Nanobody design against the leucine rich protein of Streptococcus sp. DD13

Target, possibly a single domain of the protein: MESDLQAVFQEEQALLTSFQETSGTGQFVSYPNLLLWGVTNGASFPLIRRFLKTEILVNDEMSAIVETLWGNEGNMVKTAQDLYLHRNTLQYKLDKFYQRSGLNLKHLDDLALSYLLLLEK

Starting nanobody: DVQLVESGGGLVHPGGSLRLSCAASGRTFDLKGVGWFRQAPGKDREFVAAISLRTGKPYYADSVQGRFTISRDNDKNSVYLQMNSLKPEDTAVYYCAAGLRFSGYRRADKYDYWGRGTQVTVSS

The site was mostly helical. The binder's CDR2 loop lay against target Asp60, Ser63, Ala64 and Glu67, reaching Leu57, Tyr115 and Leu119 nearby. Its CDR3 loop ran from Glu67 past Gly71 to Gln81, Asp82 and the target's loop residue Tyr84. Numbering is sequential along each chain and follows no antibody scheme.

All structures and outcomes here came from computation, not from experiment. Each mutant was built on, and compared with, the best design so far, called the baseline. Swaps always name binder residues, and the baseline changed only where stated.

1. Ser103 to Glu, in CDR3, was predicted to impair binding. The serine had only grazed target Thr68, Asn72 and Asp82, and the mutant could not be placed reliably on the target. A longer, negatively charged side chain probably sat badly so near Asp82.

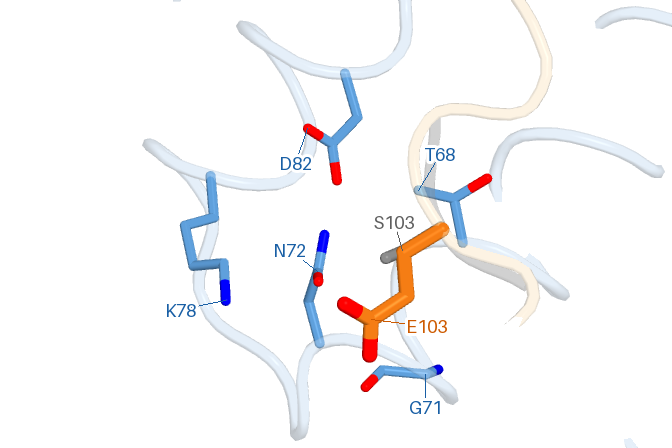
Ser103 to Glu beside target Thr68, Asn72 and Asp82, with the old side chain gray, the new one orange and the target's residues blue. Dashes in these pictures mark polar contacts in a single prediction; a bond that most other predictions lack is treated as absent in the text.

2. Lys57 to Thr in CDR2, with Gly104 to Phe in CDR3, made binding less likely by the model. The lysine had formed a salt bridge with target Asp60 and a hydrogen bond to the backbone of target Leu57, while the glycine lay lightly against Thr68 and Asp82. No dependable pose emerged. Threonine may have been too short, or the phenyl ring may have lacked room.

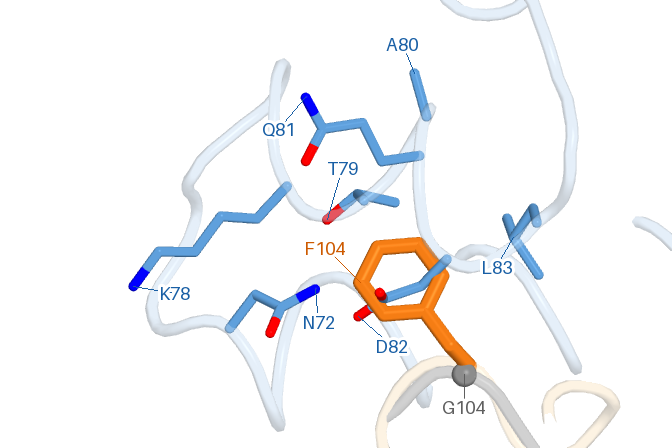
Gly104 to Phe near target Gln81, Asp82 and Leu83, with the mutant laid onto the earlier design's pose.

3. Arg101 to Ser, in CDR3, left predicted binding about the same. The arginine's hydrogen bond to the backbone of target Gly71 disappeared, and serine found no lasting partner. Binder Lys57 and Arg107 also lost their bonds to the target backbone. These links therefore seemed dispensable.

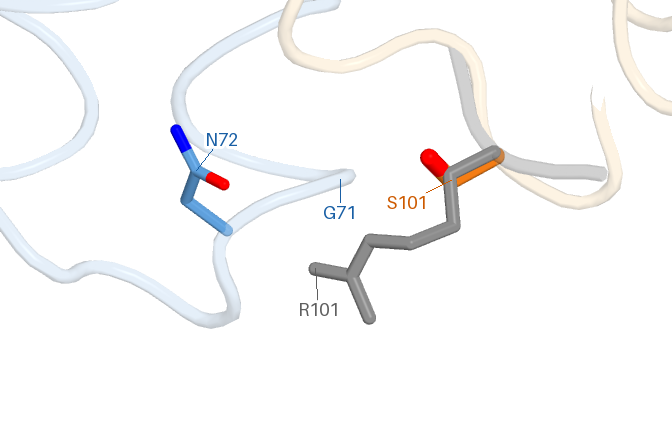
Arg101 to Ser near target Gly71 and Asn72.

4. Arg54 to Asn and Lys57 to Arg, both in CDR2, were predicted to improve binding. Arg54 had only brushed target Tyr115 and Leu119, whereas the compact asparagine hydrogen-bonded to Tyr115. Arg57 kept the salt bridge to Asp60, packed against target Leu57 and Ser63, and hydrogen-bonded to Ser63 instead of the Leu57 backbone. Either swap could have supplied the gain, and the pair became the baseline.

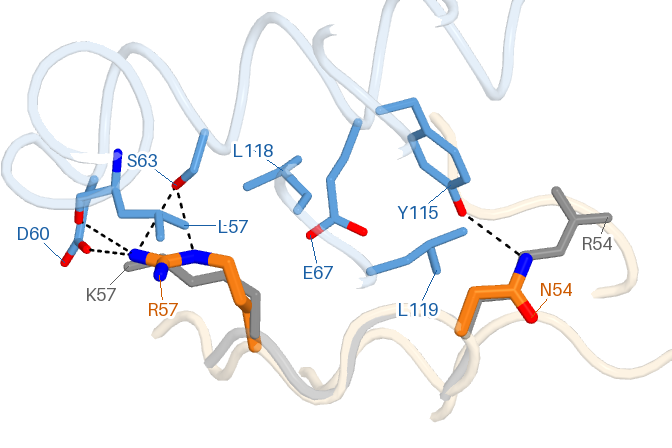
Arg54 to Asn and Lys57 to Arg among target Leu57, Asp60, Ser63 and Tyr115.

5. With Ser103 to Ile and Tyr105 to Asn, both in CDR3, the nanobody was far less likely to bind, by the model. In this baseline the serine rested on target Gly71 and hydrogen-bonded to Asn72, and the tyrosine covered Ala64. The mutant had no trustworthy pose. Losing a small hydroxyl side chain and losing an aromatic cover were both plausible causes.

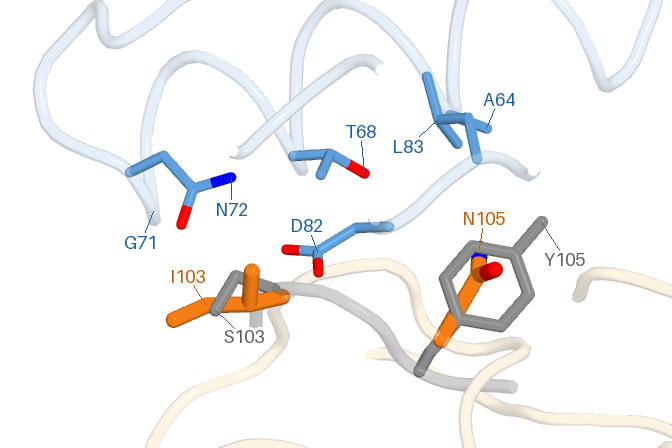
Ser103 to Ile and Tyr105 to Asn near target Ala64, Gly71 and Asn72.

6. Thr55 to Tyr, in CDR2, was predicted to impair binding severely. The threonine had hydrogen-bonded to target Glu67 while packing against Glu67, Tyr115 and Leu118, and its replacement left the binding pose uncertain. Tyrosine also carries a hydroxyl, but at the end of a large ring that probably could not fit this snug spot.

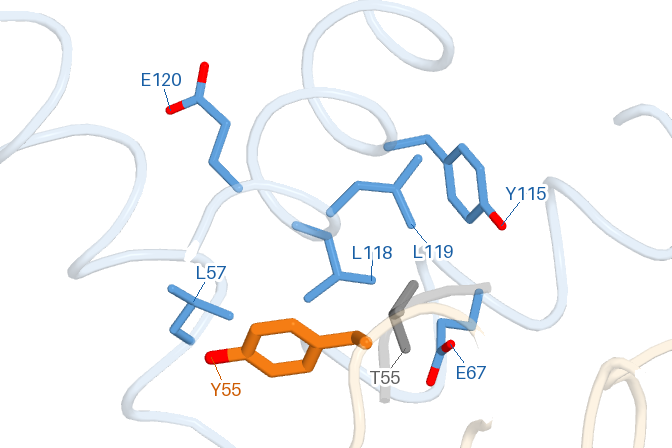
Thr55 to Tyr among target Glu67, Tyr115 and Leu118.

7. Tyr59 to Arg in CDR2, with Arg106 to Tyr in CDR3, greatly impaired predicted binding. Tyr59 had lain on target Ala64 and Glu67 and hydrogen-bonded to Glu67. Arg106 had bonded to the Leu83 backbone and leaned on Tyr84. The model found no convincing arrangement for the mutant. A positive charge near Glu67 was evidently not enough to offset disturbing both ends of the interface.

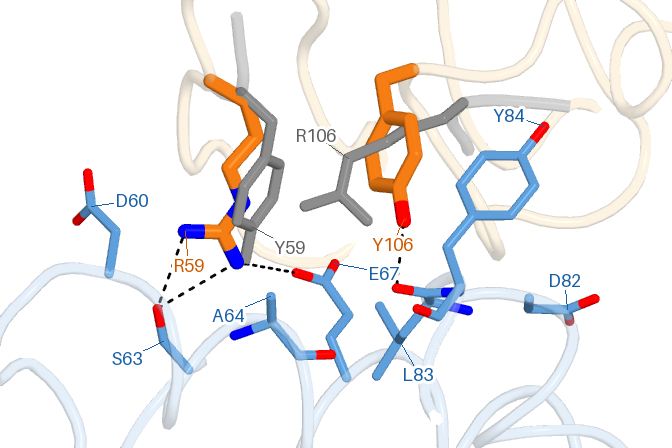
Tyr59 to Arg and Arg106 to Tyr near target Ala64, Glu67, Leu83 and Tyr84.

8. Tyr59 to Phe in CDR2 and Arg107 to Ile in CDR3 gave a mutant the model considered much less likely to bind. Phenylalanine kept the ring but lacked the hydroxyl that had bonded to target Glu67. Isoleucine lacked the charge with which Arg107, packed on Asp82 and Tyr84, had formed a salt bridge to Asp82. With no firm pose to inspect, the loss of either polar link remained a possible explanation.

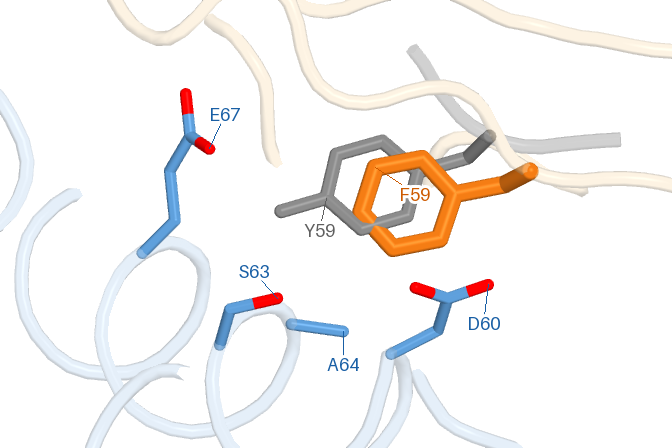
Tyr59 to Phe beside target Ser63, Ala64 and Glu67.

9. Phe102 to Gly and Gly104 to Arg, both in CDR3, were predicted to impair binding sharply. The phenylalanine had packed on target Glu67, and the backbone of Gly104 had hydrogen-bonded to Asp82. The mutant did not settle into a clear pose. Removing the ring may have left a gap and loosened the loop, while arginine may have crowded a place where the backbone came close to the target.

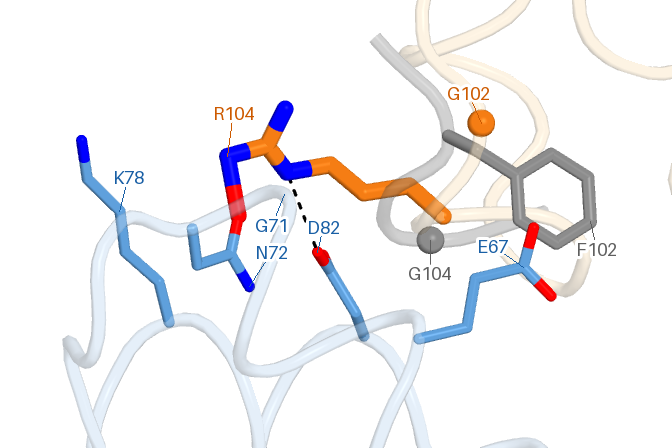
Phe102 to Gly and Gly104 to Arg near target Glu67, Asn72 and Asp82.

10. Ser103 to Thr, in CDR3, made the nanobody more likely to bind, by the model. The serine had packed on target Gly71 and hydrogen-bonded to Asn72, while threonine packed on both without that bond. Its extra methyl group probably filled the space better while keeping the side chain small, polar and uncharged. This mutant became the baseline.

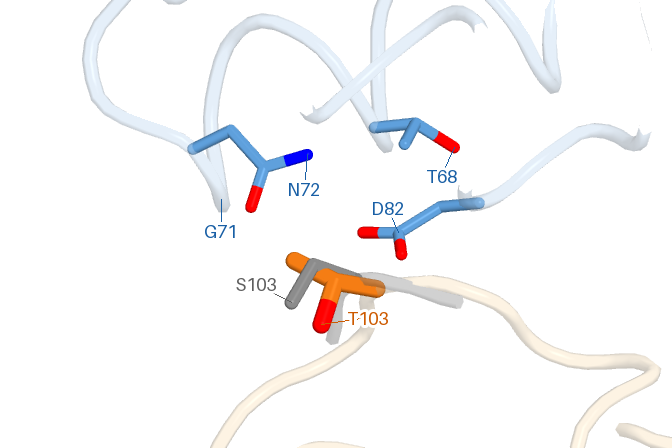
Ser103 to Thr beside target Thr68, Gly71, Asn72 and Asp82.

11. Thr55 to Tyr in CDR2, this time with Lys110 to Arg in CDR3, was predicted to impair binding heavily. Thr55 had still been nestled among target Glu67, Tyr115 and Leu118, and Lys110 had formed a salt bridge with Asp82. No reliable complex was obtained. The tyrosine had done similar damage alone in mutant 6, so it probably sufficed here, leaving the arginine's effect unclear.

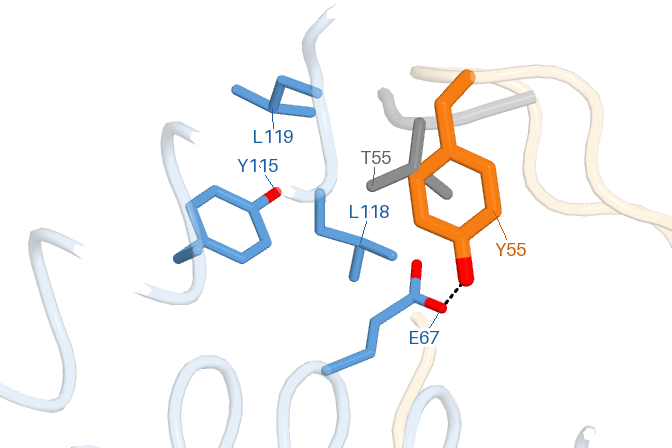
Thr55 to Tyr near target Glu67, Tyr115, Leu118 and Leu119.

12. Gly104 to Pro and Arg106 to Lys, both in CDR3, made binding far less likely by the model. The glycine had been in faint contact with target Thr68 and Asp82, and the arginine had held the Leu83 backbone and packed on Tyr84. The mutant's placement was uncertain. Proline restricts the backbone and removes its amide hydrogen, while lysine lacks arginine's flat hydrogen-bonding head, so either could have been responsible.

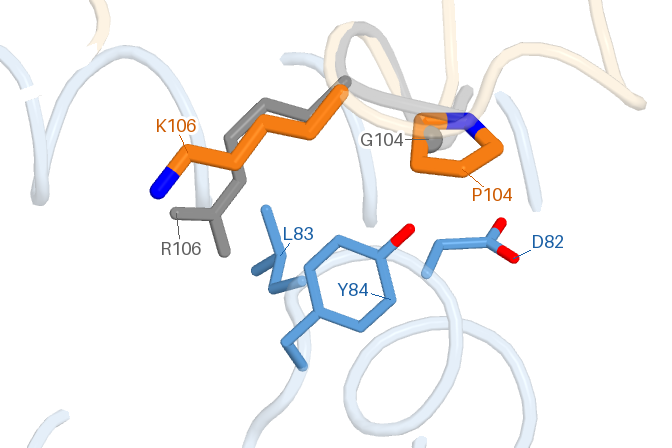
Gly104 to Pro and Arg106 to Lys near target Asp82, Leu83 and Tyr84.

13. Arg101 to Asn and Tyr105 to Trp, both in CDR3, were predicted to impair binding. Asparagine lost the bond to target Gly71 and gained nothing stable. Tryptophan still covered Ala64 but no longer packed on Leu83 as the tyrosine had. Binder Tyr59, Arg106 and Arg107 also lost hydrogen bonds to target Ser63, Leu83 and Gln81, respectively. Since position 101 had tolerated serine, the larger ring was the likelier cause, though it was not tested alone.

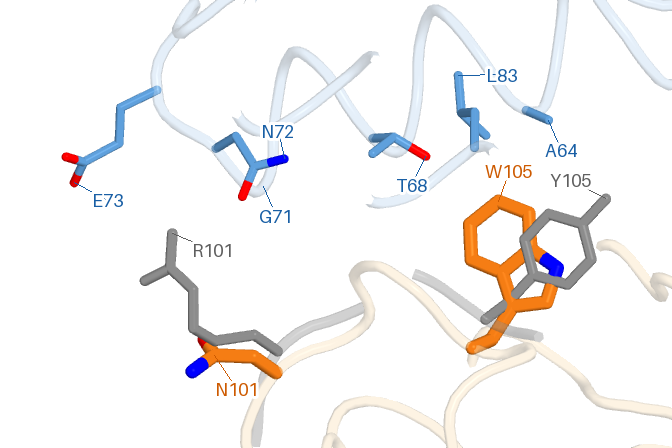
Arg101 to Asn and Tyr105 to Trp near target Ala64, Gly71 and Leu83.

14. Phe102 to Ile and Thr103 to Tyr, neighbors in CDR3, greatly impaired predicted binding. The original pair had packed along target Glu67, Gly71 and Asn72, whereas the mutant yielded no credible pose. Tyrosine was probably too large for position 103, although trading a flat ring for a branched side chain at 102 may also have mattered.

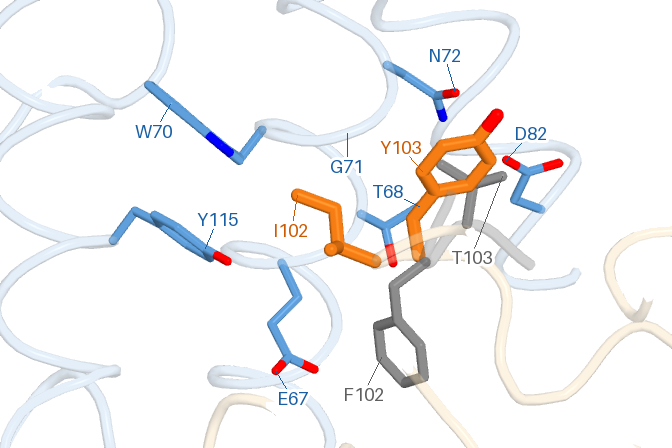
Phe102 to Ile and Thr103 to Tyr near target Glu67, Gly71 and Asn72.

15. Arg57 to Leu in CDR2, with Arg101 to Lys in CDR3, was predicted to improve binding. The new leucine gave up the salt bridge to target Asp60 and the hydrogen bond to Ser63, and packed against target Leu57 and Leu118. Lys101 only skimmed Gly71, to which the arginine had bonded. Burying nonpolar surface may have been worth more than the salt bridge, though the swaps were not separated. Both entered the baseline.

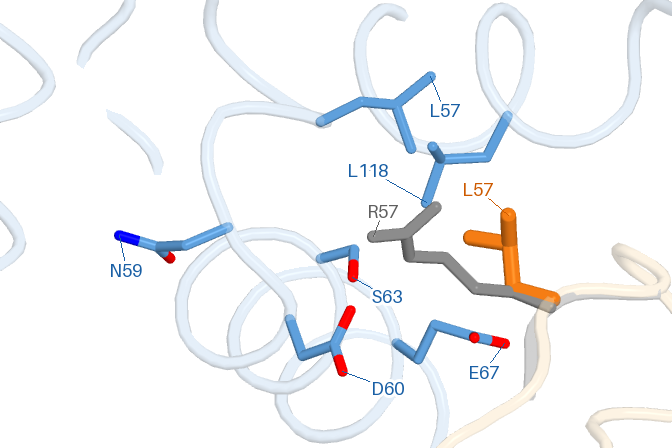
Arg57 to Leu among target Leu57, Asp60, Ser63 and Leu118.

16. Asn54 to Val in CDR2 and Lys110 to Arg in CDR3 left the nanobody less likely to bind, by the model. Valine packed on target Tyr115 but could not hydrogen-bond to it, while Arg110 preserved the salt bridge to Asp82. Binder Thr55 also lost its packing on Leu118, and Thr103 its backbone bond to Thr68. The missing Tyr115 bond was a plausible cause, but the arginine could not be excluded.

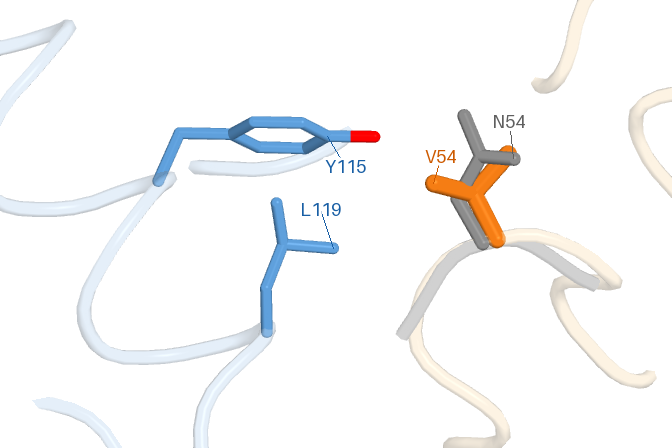
Asn54 to Val beside target Tyr115 and Leu119.

The best design overall was mutant 15, which differed from the start by Arg54 to Asn, Lys57 to Leu, Arg101 to Lys and Ser103 to Thr. The model placed it confidently and judged it far more likely to bind than the starting nanobody.

Final nanobody: DVQLVESGGGLVHPGGSLRLSCAASGRTFDLKGVGWFRQAPGKDREFVAAISLNTGLPYYADSVQGRFTISRDNDKNSVYLQMNSLKPEDTAVYYCAAGLKFTGYRRADKYDYWGRGTQVTVSS

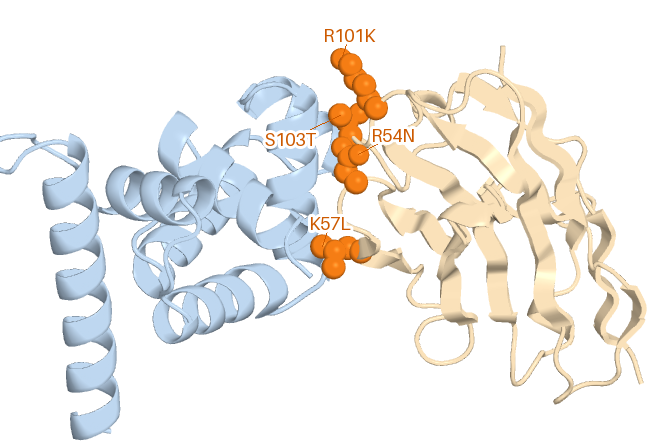
The whole final complex, with the target pale blue, the binder pale orange and the side chains that differ from the start as orange spheres.

The predictions favored surrounding target Glu67 with hydroxyls from binder Ser52, Thr55 and Tyr59, and with the ring of Phe102. Beside that cluster, they favored Asn54 bonding to target Tyr115 and a leucine at binder position 57 meeting target Leu57 and Leu118. In CDR3, they favored a small threonine at 103 against target Thr68, Gly71, Asn72 and Asp82, glycine at 104, and tyrosine at 105 over target Ala64. Binder Arg106, Arg107 and Lys110 supplied long, positive side chains for the target stretch from Gln81 to Tyr84, including its acidic Asp82. Position 101 appeared to contribute little.

The clearest things to avoid, by the model, were a bulky ring at binder position 55 and a negative charge at 103. Larger side chains at 103 or 104, and replacements of Tyr59, Phe102, Tyr105, Arg106, Arg107 or Lys110, also accompanied poorer predictions. Apart from Glu103, however, that evidence came from paired swaps, as did the support for Asn54 and Leu57, so those individual preferences remained tentative.